How does a small protein grip a helical surface where greasy and charged side chains sit side by side? It has to shield aromatic rings from water without burying the neighbouring charges unpaired. That is the problem posed by this site on a DUF4806 domain-containing protein from Psylliodes chrysocephalus. All structures and binding effects here are computed, not measured in a laboratory.

The target sequence: MYKRKRSSTWYRRVKRETEQFVFDQIPITTPDGLAYIESLIAEKTSFNLLLTDFSRLGAANYKELIRRIMRQLMTDSVAKLYSVHGHKGKTSFSKTTCFRAVIGAVQIHNRNVTSKDVELVMGQWLAKASERLKKTSLEETNRNGNDLE

The starting design, an 81-residue minibinder: MKKSGKPTKKELRRLQRLAGKMEETLQKIQKTAAAGMEKEDDDPLVDPLADELIELMRRYFNLDRQFFLELAKTKRRIAAA

In silico complex, binder last:
Amino acid sequence: MYKRKRSSTWYRRVKRETEQFVFDQIPITTPDGLAYIESLIAEKTSFNLLLTDFSRLGAANYKELIRRIMRQLMTDSVAKLYSVHGHKGKTSFSKTTCFRAVIGAVQIHNRNVTSKDVELVMGQWLAKASERLKKTSLEETNRNGNDLE
Amino acid sequence: MKKSGKPTKKELRRLQRLAGKMEETLQKIQKTAAAGMEKEDDDPLVDPLADELIELMRRYFNLDRQFFLELAKTKRRIAAA
Repeated sequence: MYKRKRSSTWYRRVKRETEQFVFDQIPITTPDGLAYIESLIAEKTSFNLLLTDFSRLGAANYKELIRRIMRQLMTDSVAKLYSVHGHKGKTSFSKTTCFRAVIGAVQIHNRNVTSKDVELVMGQWLAKASERLKKTSLEETNRNGNDLE
Repeated sequence: MKKSGKPTKKELRRLQRLAGKMEETLQKIQKTAAAGMEKEDDDPLVDPLADELIELMRRYFNLDRQFFLELAKTKRRIAAA
């Protein structure tokens, strides 16, 4: 009688490292980084990994969940380049697979939340990205320059 | 010389170098995976082969990212021309 040769432990170790590579790509810090993660999550298994991980971020309500997901997904330097539908010279985020992952993740545990509800909160978060960067930059300047007159 | 629509010689050399490293790494991945799959679960070589395969996969993924980013940079320069 032949013994099965494939170790389930060996396969699980290798699979876990492949899955971790997707998560190593966030937060996205450049537009090219967004394009790269888009190429990775075009594959269904990688998409579902990301969506499931996002759905498990704890939050008090769906609006805060969206903000937590977006903060994990991308830096403000990337976020400032996007709007949901691409208005005012910005690139459309609604055309990305990342966008679909965020909506799907929120809806897993918030069945009554519509895609439009998620879009509104996400759009507000994206629109404030430049403000957040300016505030952070000012705080760093003040901290670094307090000893100089 | 017309450069519109083509990578520069420098860009091409960088892409070719990355592609060559990816091919070499992929060949090692295939060899190590085949060796691991031939082993019984209790073989003492299973864990060392799994460790080697994981390191090779990390190397391949990092080269794949570098190649993607270098290619994206080249495409943007060509589109801006």

Each variant mutates the baseline, meaning the best binder so far, and is compared with it.

Does P48R make a stronger binder, a weaker one, or no difference?

Result: no predicted change. Position 48 lies in the binder's second helix, and neither proline nor arginine keeps up a contact with the target. The baseline stays.

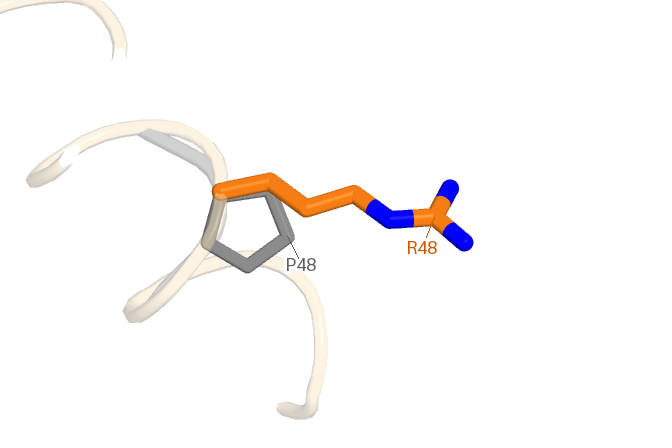
P48R, with the old side chain in gray and the new in orange; target residues, blue in other close-ups, are too distant to be drawn. Throughout, dashed lines are the polar contacts of just the one model drawn; the discussion ignores those that don't recur across predictions.

What is the verdict on N62F: tighter, looser or the same binding?

Result: the same, as modelled. N62, in the second helix, only grazes target F21, and phenylalanine finds no lasting partner. The binder's loop residue D41 gains hydrogen bonds to target S8 without evident benefit, and the mutation is not kept.

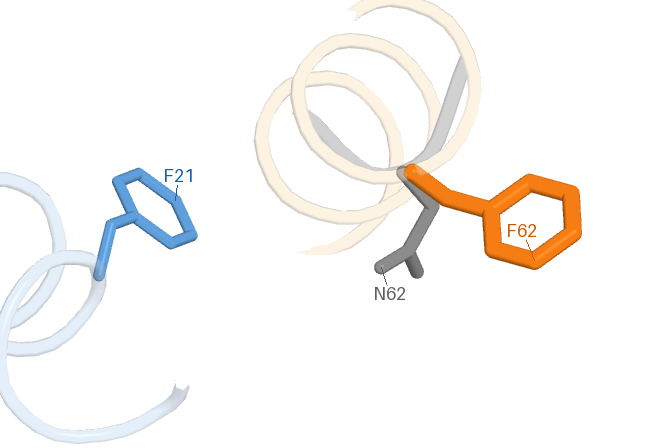
N62F beside target F21.

With A50G+L53N+R76E, does the binder become less sticky?

Result: yes, it is predicted to be far less sticky, with no reliable bound structure. In the baseline's second helix, A50 rests on target W10, L53 covers target W10 and V14, and R76 forms a salt bridge with target D32. Lost nonpolar surface, a helix loosened by glycine and repulsion between acids could each contribute.

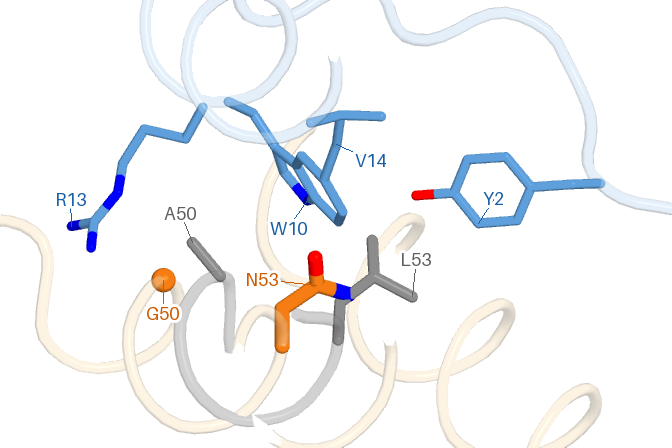
L53N and A50G with target Y2, W10, R13 and V14.

Is binding enhanced by A33M+L53D+F61L?

Result: no, predicted binding is diminished. M33, in the first helix, packs against target W10, which alanine only brushed, and L61 retains the contacts with target T18 and F21. But D53 gives up leucine's hold on target W10 and V14, and binder D51 loses its salt bridge to target R13. A charge facing a greasy patch is a plausible culprit, though it is not tested alone.

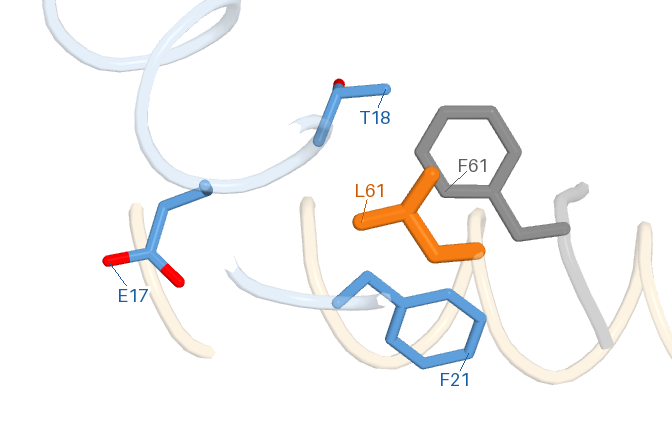
F61L with target E17, T18 and F21.

How does E40M+F68K+R76K compare with the baseline?

Result: it probably underperforms by a wide margin, and no convincing complex emerges. Loop residue E40 only skims target K5 in the baseline, whereas F68, in the second helix, lies against target A35 and Y36. Lysine preserves the charge that R76 offers target D32, so losing the ring at 68 looks like the harsher change.

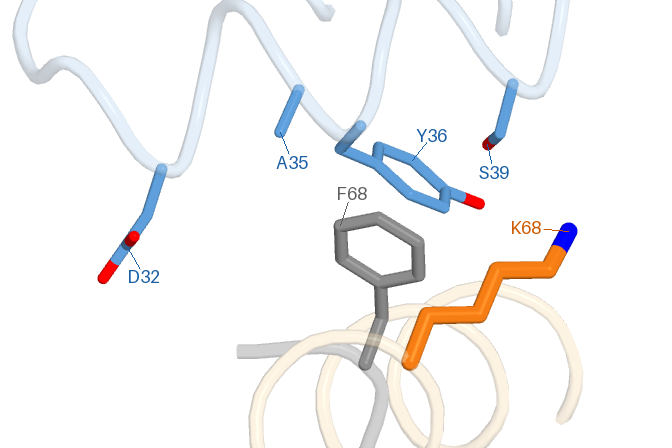
F68K with target D32, A35, Y36 and S39.

Does F68L strengthen binding?

Result: no, computed binding gets much weaker, and the binder can no longer be placed with confidence. Here a single mutation is responsible. Leucine is still hydrophobic, which suggests that target A35 and Y36 need the size or flat face of an aromatic ring.

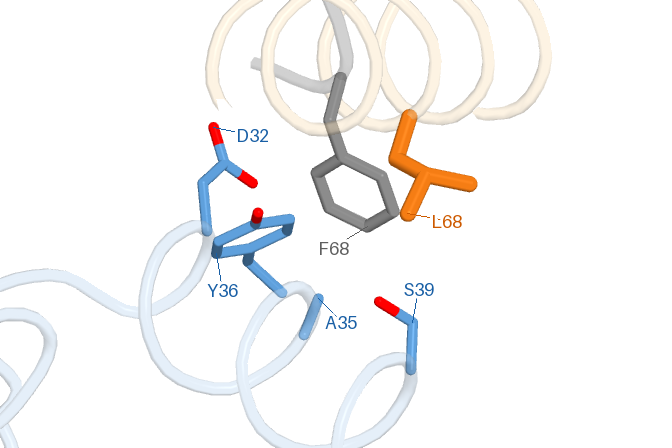
F68L with target D32, A35, Y36 and S39.

Where does E40K belong: stronger binder, weaker binder or no change?

Result: no change is predicted. The loop glutamate's faint contact with target K5 disappears with lysine. Reversing the charge has so little effect that this pairing probably contributes little. The starting design remains the baseline.

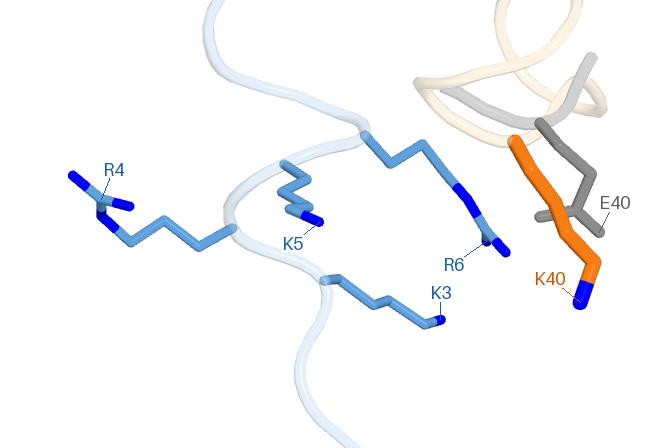
E40K with target K3, R4, K5 and R6.

Is binding tighter, looser or the same with D47R+L53P+R58K?

Result: looser, by prediction. These second-helix mutations remove the salt bridges from D47 to target R13 and from R58 to target E17, which the shorter lysine hardly reaches. P53 still meets target W10 but loses V14, and proline may also distort the helix. The blame cannot be divided among them.

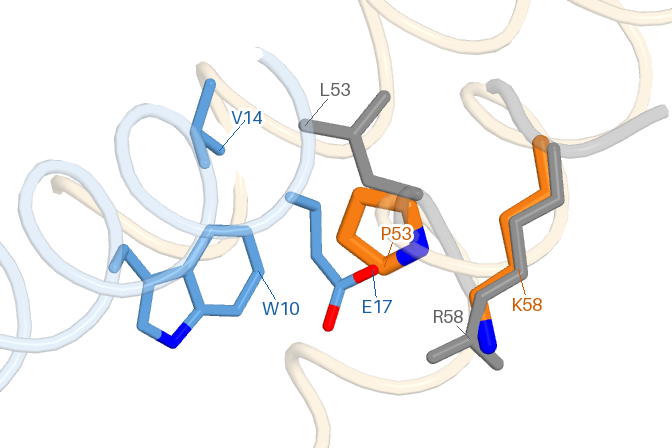
L53P and R58K with target W10, V14 and E17.

Does D41E+N62Q+L69Y leave the binder less sticky?

Result: no, it is modelled as about equally sticky. E41 loses aspartate's hydrogen bond to the backbone of target S7, and Q62 drops a marginal contact with target F21. In the second helix, Y69 keeps leucine's contact with target D32 and adds target Y36. These effects may cancel or simply be small, and none is carried forward.

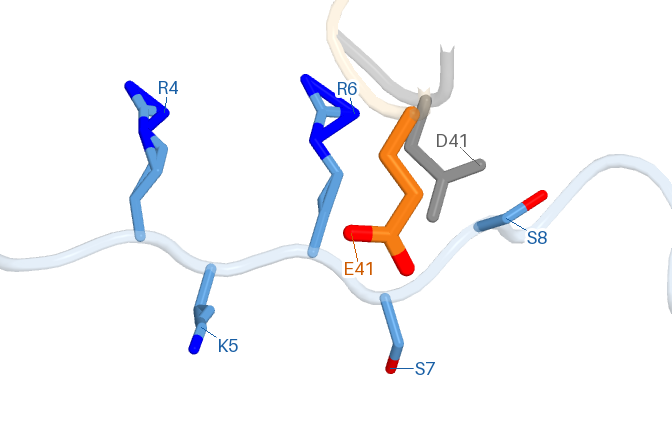
D41E with target R4, K5, R6, S7 and S8.

Does E40D+R58K+R76L enhance binding?

Result: no, expected binding is greatly diminished, with no trustworthy bound arrangement. Position 40 has already tolerated a charge reversal, so suspicion falls on the arginines. Leucine cannot replace R76's salt bridge to target D32, and lysine may be a poor substitute for R58 opposite target E17.

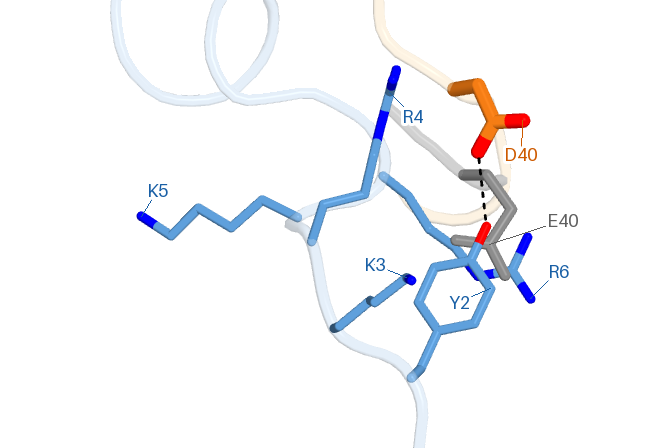
E40D with target Y2, K3, R4, K5 and R6.

How does L49F fare against the baseline?

Result: it is predicted to outperform it. Leucine at this second-helix position scarcely reaches target W10, while phenylalanine packs against it. The larger ring probably covers more of the tryptophan, and the gain comes even though binder D41 stops leaning on target S7. L49F joins the baseline.

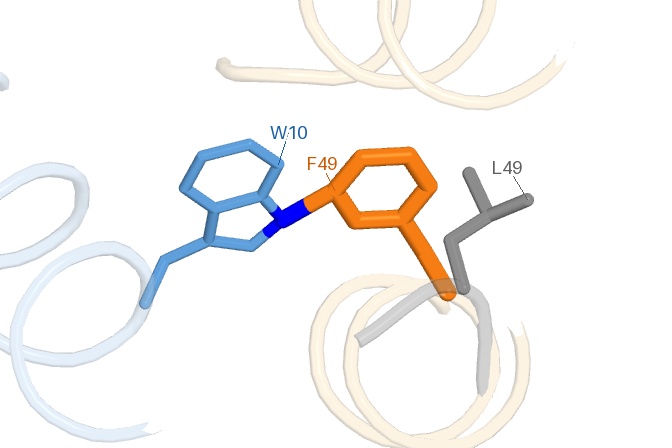
L49F beside target W10.

Is binding strengthened by D41E+D51Y+N62S?

Result: no, modelled binding gets weaker. E41 picks up only glancing contacts with target R6, S8 and T9, and S62 stays as marginal to target F21 as asparagine was. In the second helix, Y51 trades a salt bridge with target R13 for a hydrogen bond and packing. Losing that charge pairing is a likely cause, although it is not isolated.

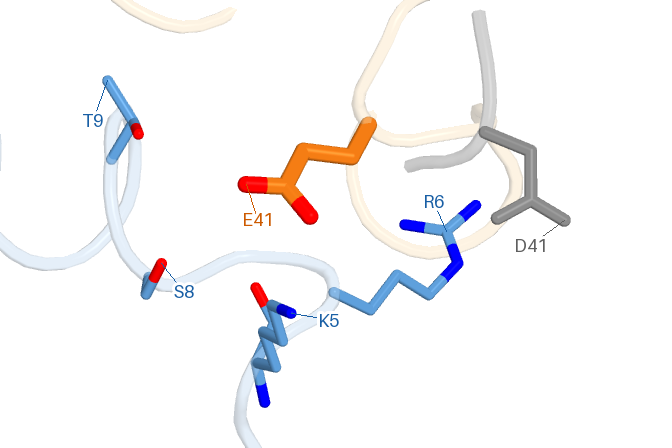
D41E, with the old binder laid onto the new pose, near target K5, R6, S8 and T9.

Which bin fits G36A+D43N+F61L: stronger binder, weaker binder or no change?

Result: a stronger binder, as computed. In the binder's first helix, A36 reaches target W10 where glycine had no stable contact, and alanine may also steady the helix. Loop position 43 stays off the interface, while L61 keeps target F21 but loses T18.

Elsewhere, binder R58 gains a salt bridge to target D24, as D47 loses its bridge to target R13 and D64 its hydrogen bond to target Y36. No single mutation can claim the gain, and all three enter the baseline.

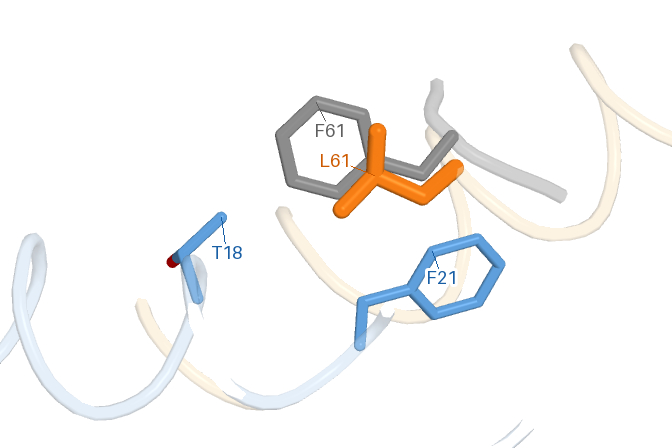
F61L with target T18 and F21.

What is the call on K3G+D47N+R65K: tighter, looser or the same?

Result: about the same predicted binding. Binder loop position 3 makes no lasting contact either way. Position 47, by now only grazing target R13, rests on target W10 as asparagine. K65, in the second helix, reproduces arginine's hydrogen bond to target Q25 and its packing against target Y36. The baseline is unchanged.

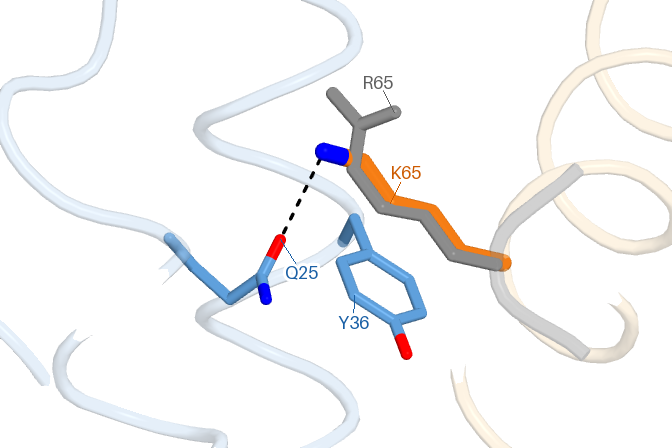
R65K with target Q25 and Y36.

Is the binder less sticky with A36S+I54L+A72S?

Result: yes, far less sticky in the prediction, and it shifts on the target. S36 exchanges packing against target W10 for hydrogen bonds to target R6. In the second helix, L54 only skims target R13, V14 and E17, where isoleucine sat snugly, and S72 loses a faint contact with target D32. Binder M37 and V46 also come away from target W10. The new hydrogen bonds apparently cannot repay the lost packing.

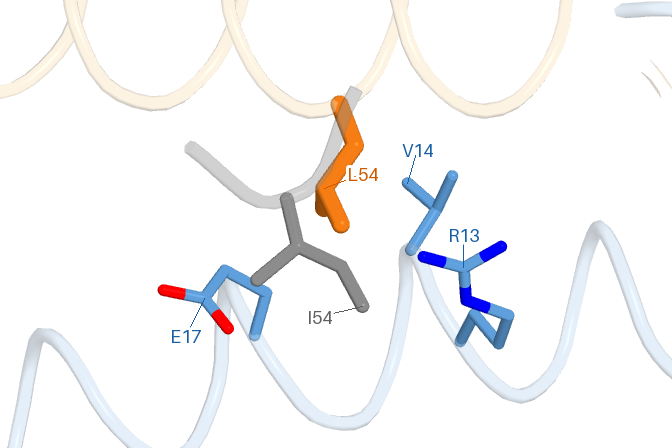
I54L with target R13, V14 and E17.

Is binding enhanced by Q16S+M57H+L61G?

Result: yes, predicted binding is enhanced, and this becomes the baseline. Position 16, in the first helix, remains off the interface. H57, in the second, takes over methionine's contact with target T18. G61 gives up leucine's packing against target F21, only brushing it and Y36, while binder D64 regains its hydrogen bond to target Y36 and packs against it. Removing bulk may let the helix settle differently, but the contacts do not fully explain the gain.

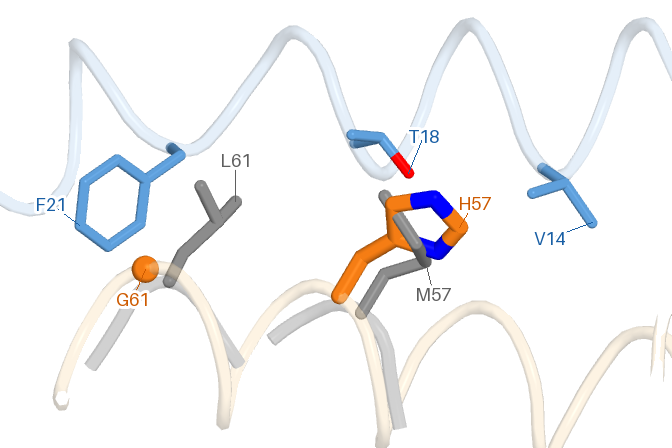
L61G and M57H with target V14, T18 and F21.

That variant is the best overall. It carries Q16S+G36A+D43N+L49F+M57H+F61G, is predicted to bind far better than the start, and has a confidently modelled interface.

Its sequence: MKKSGKPTKKELRRLSRLAGKMEETLQKIQKTAAAAMEKEDDNPLVDPFADELIELHRRYGNLDRQFFLELAKTKRRIAAA

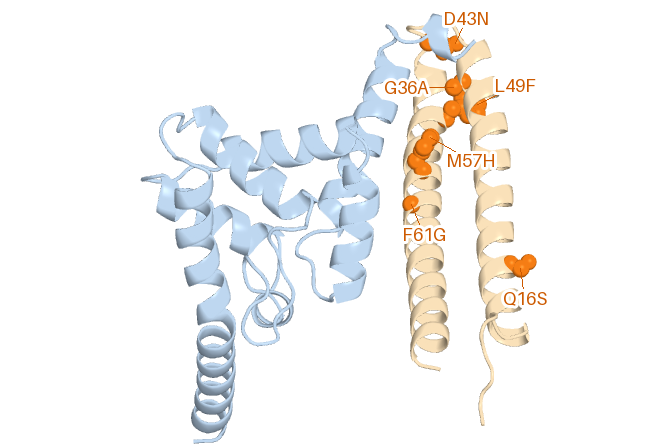
The final complex, with the target pale blue, the binder pale orange and side chains that differ from the start as orange spheres.

For this target, the predictions favor nonpolar cover for its W10 and V14, supplied by binder A36, M37, V46, L53 and I54. Phenylalanine at 49 helps when introduced, although it is not among the final design's main contacts. At target A35 and Y36, they favor an aromatic ring at binder position 68, where even leucine fails. Between these patches, histidine at 57 can meet target T18, and position 61 needs no large side chain.

Around that packing, the favored design matches charges: binder D51 with target R13, R58 with target D24, and R76 with target D32. Binder D64 and R65 add hydrogen bonds to target Y36 and Q25, respectively. The clearest thing to avoid is losing the F68 ring. On the weaker evidence of combined mutations, the predictions also argue against polar residues or proline at 53, disturbing the packing of binder A36 and I54, and replacing D51, R58 or R76.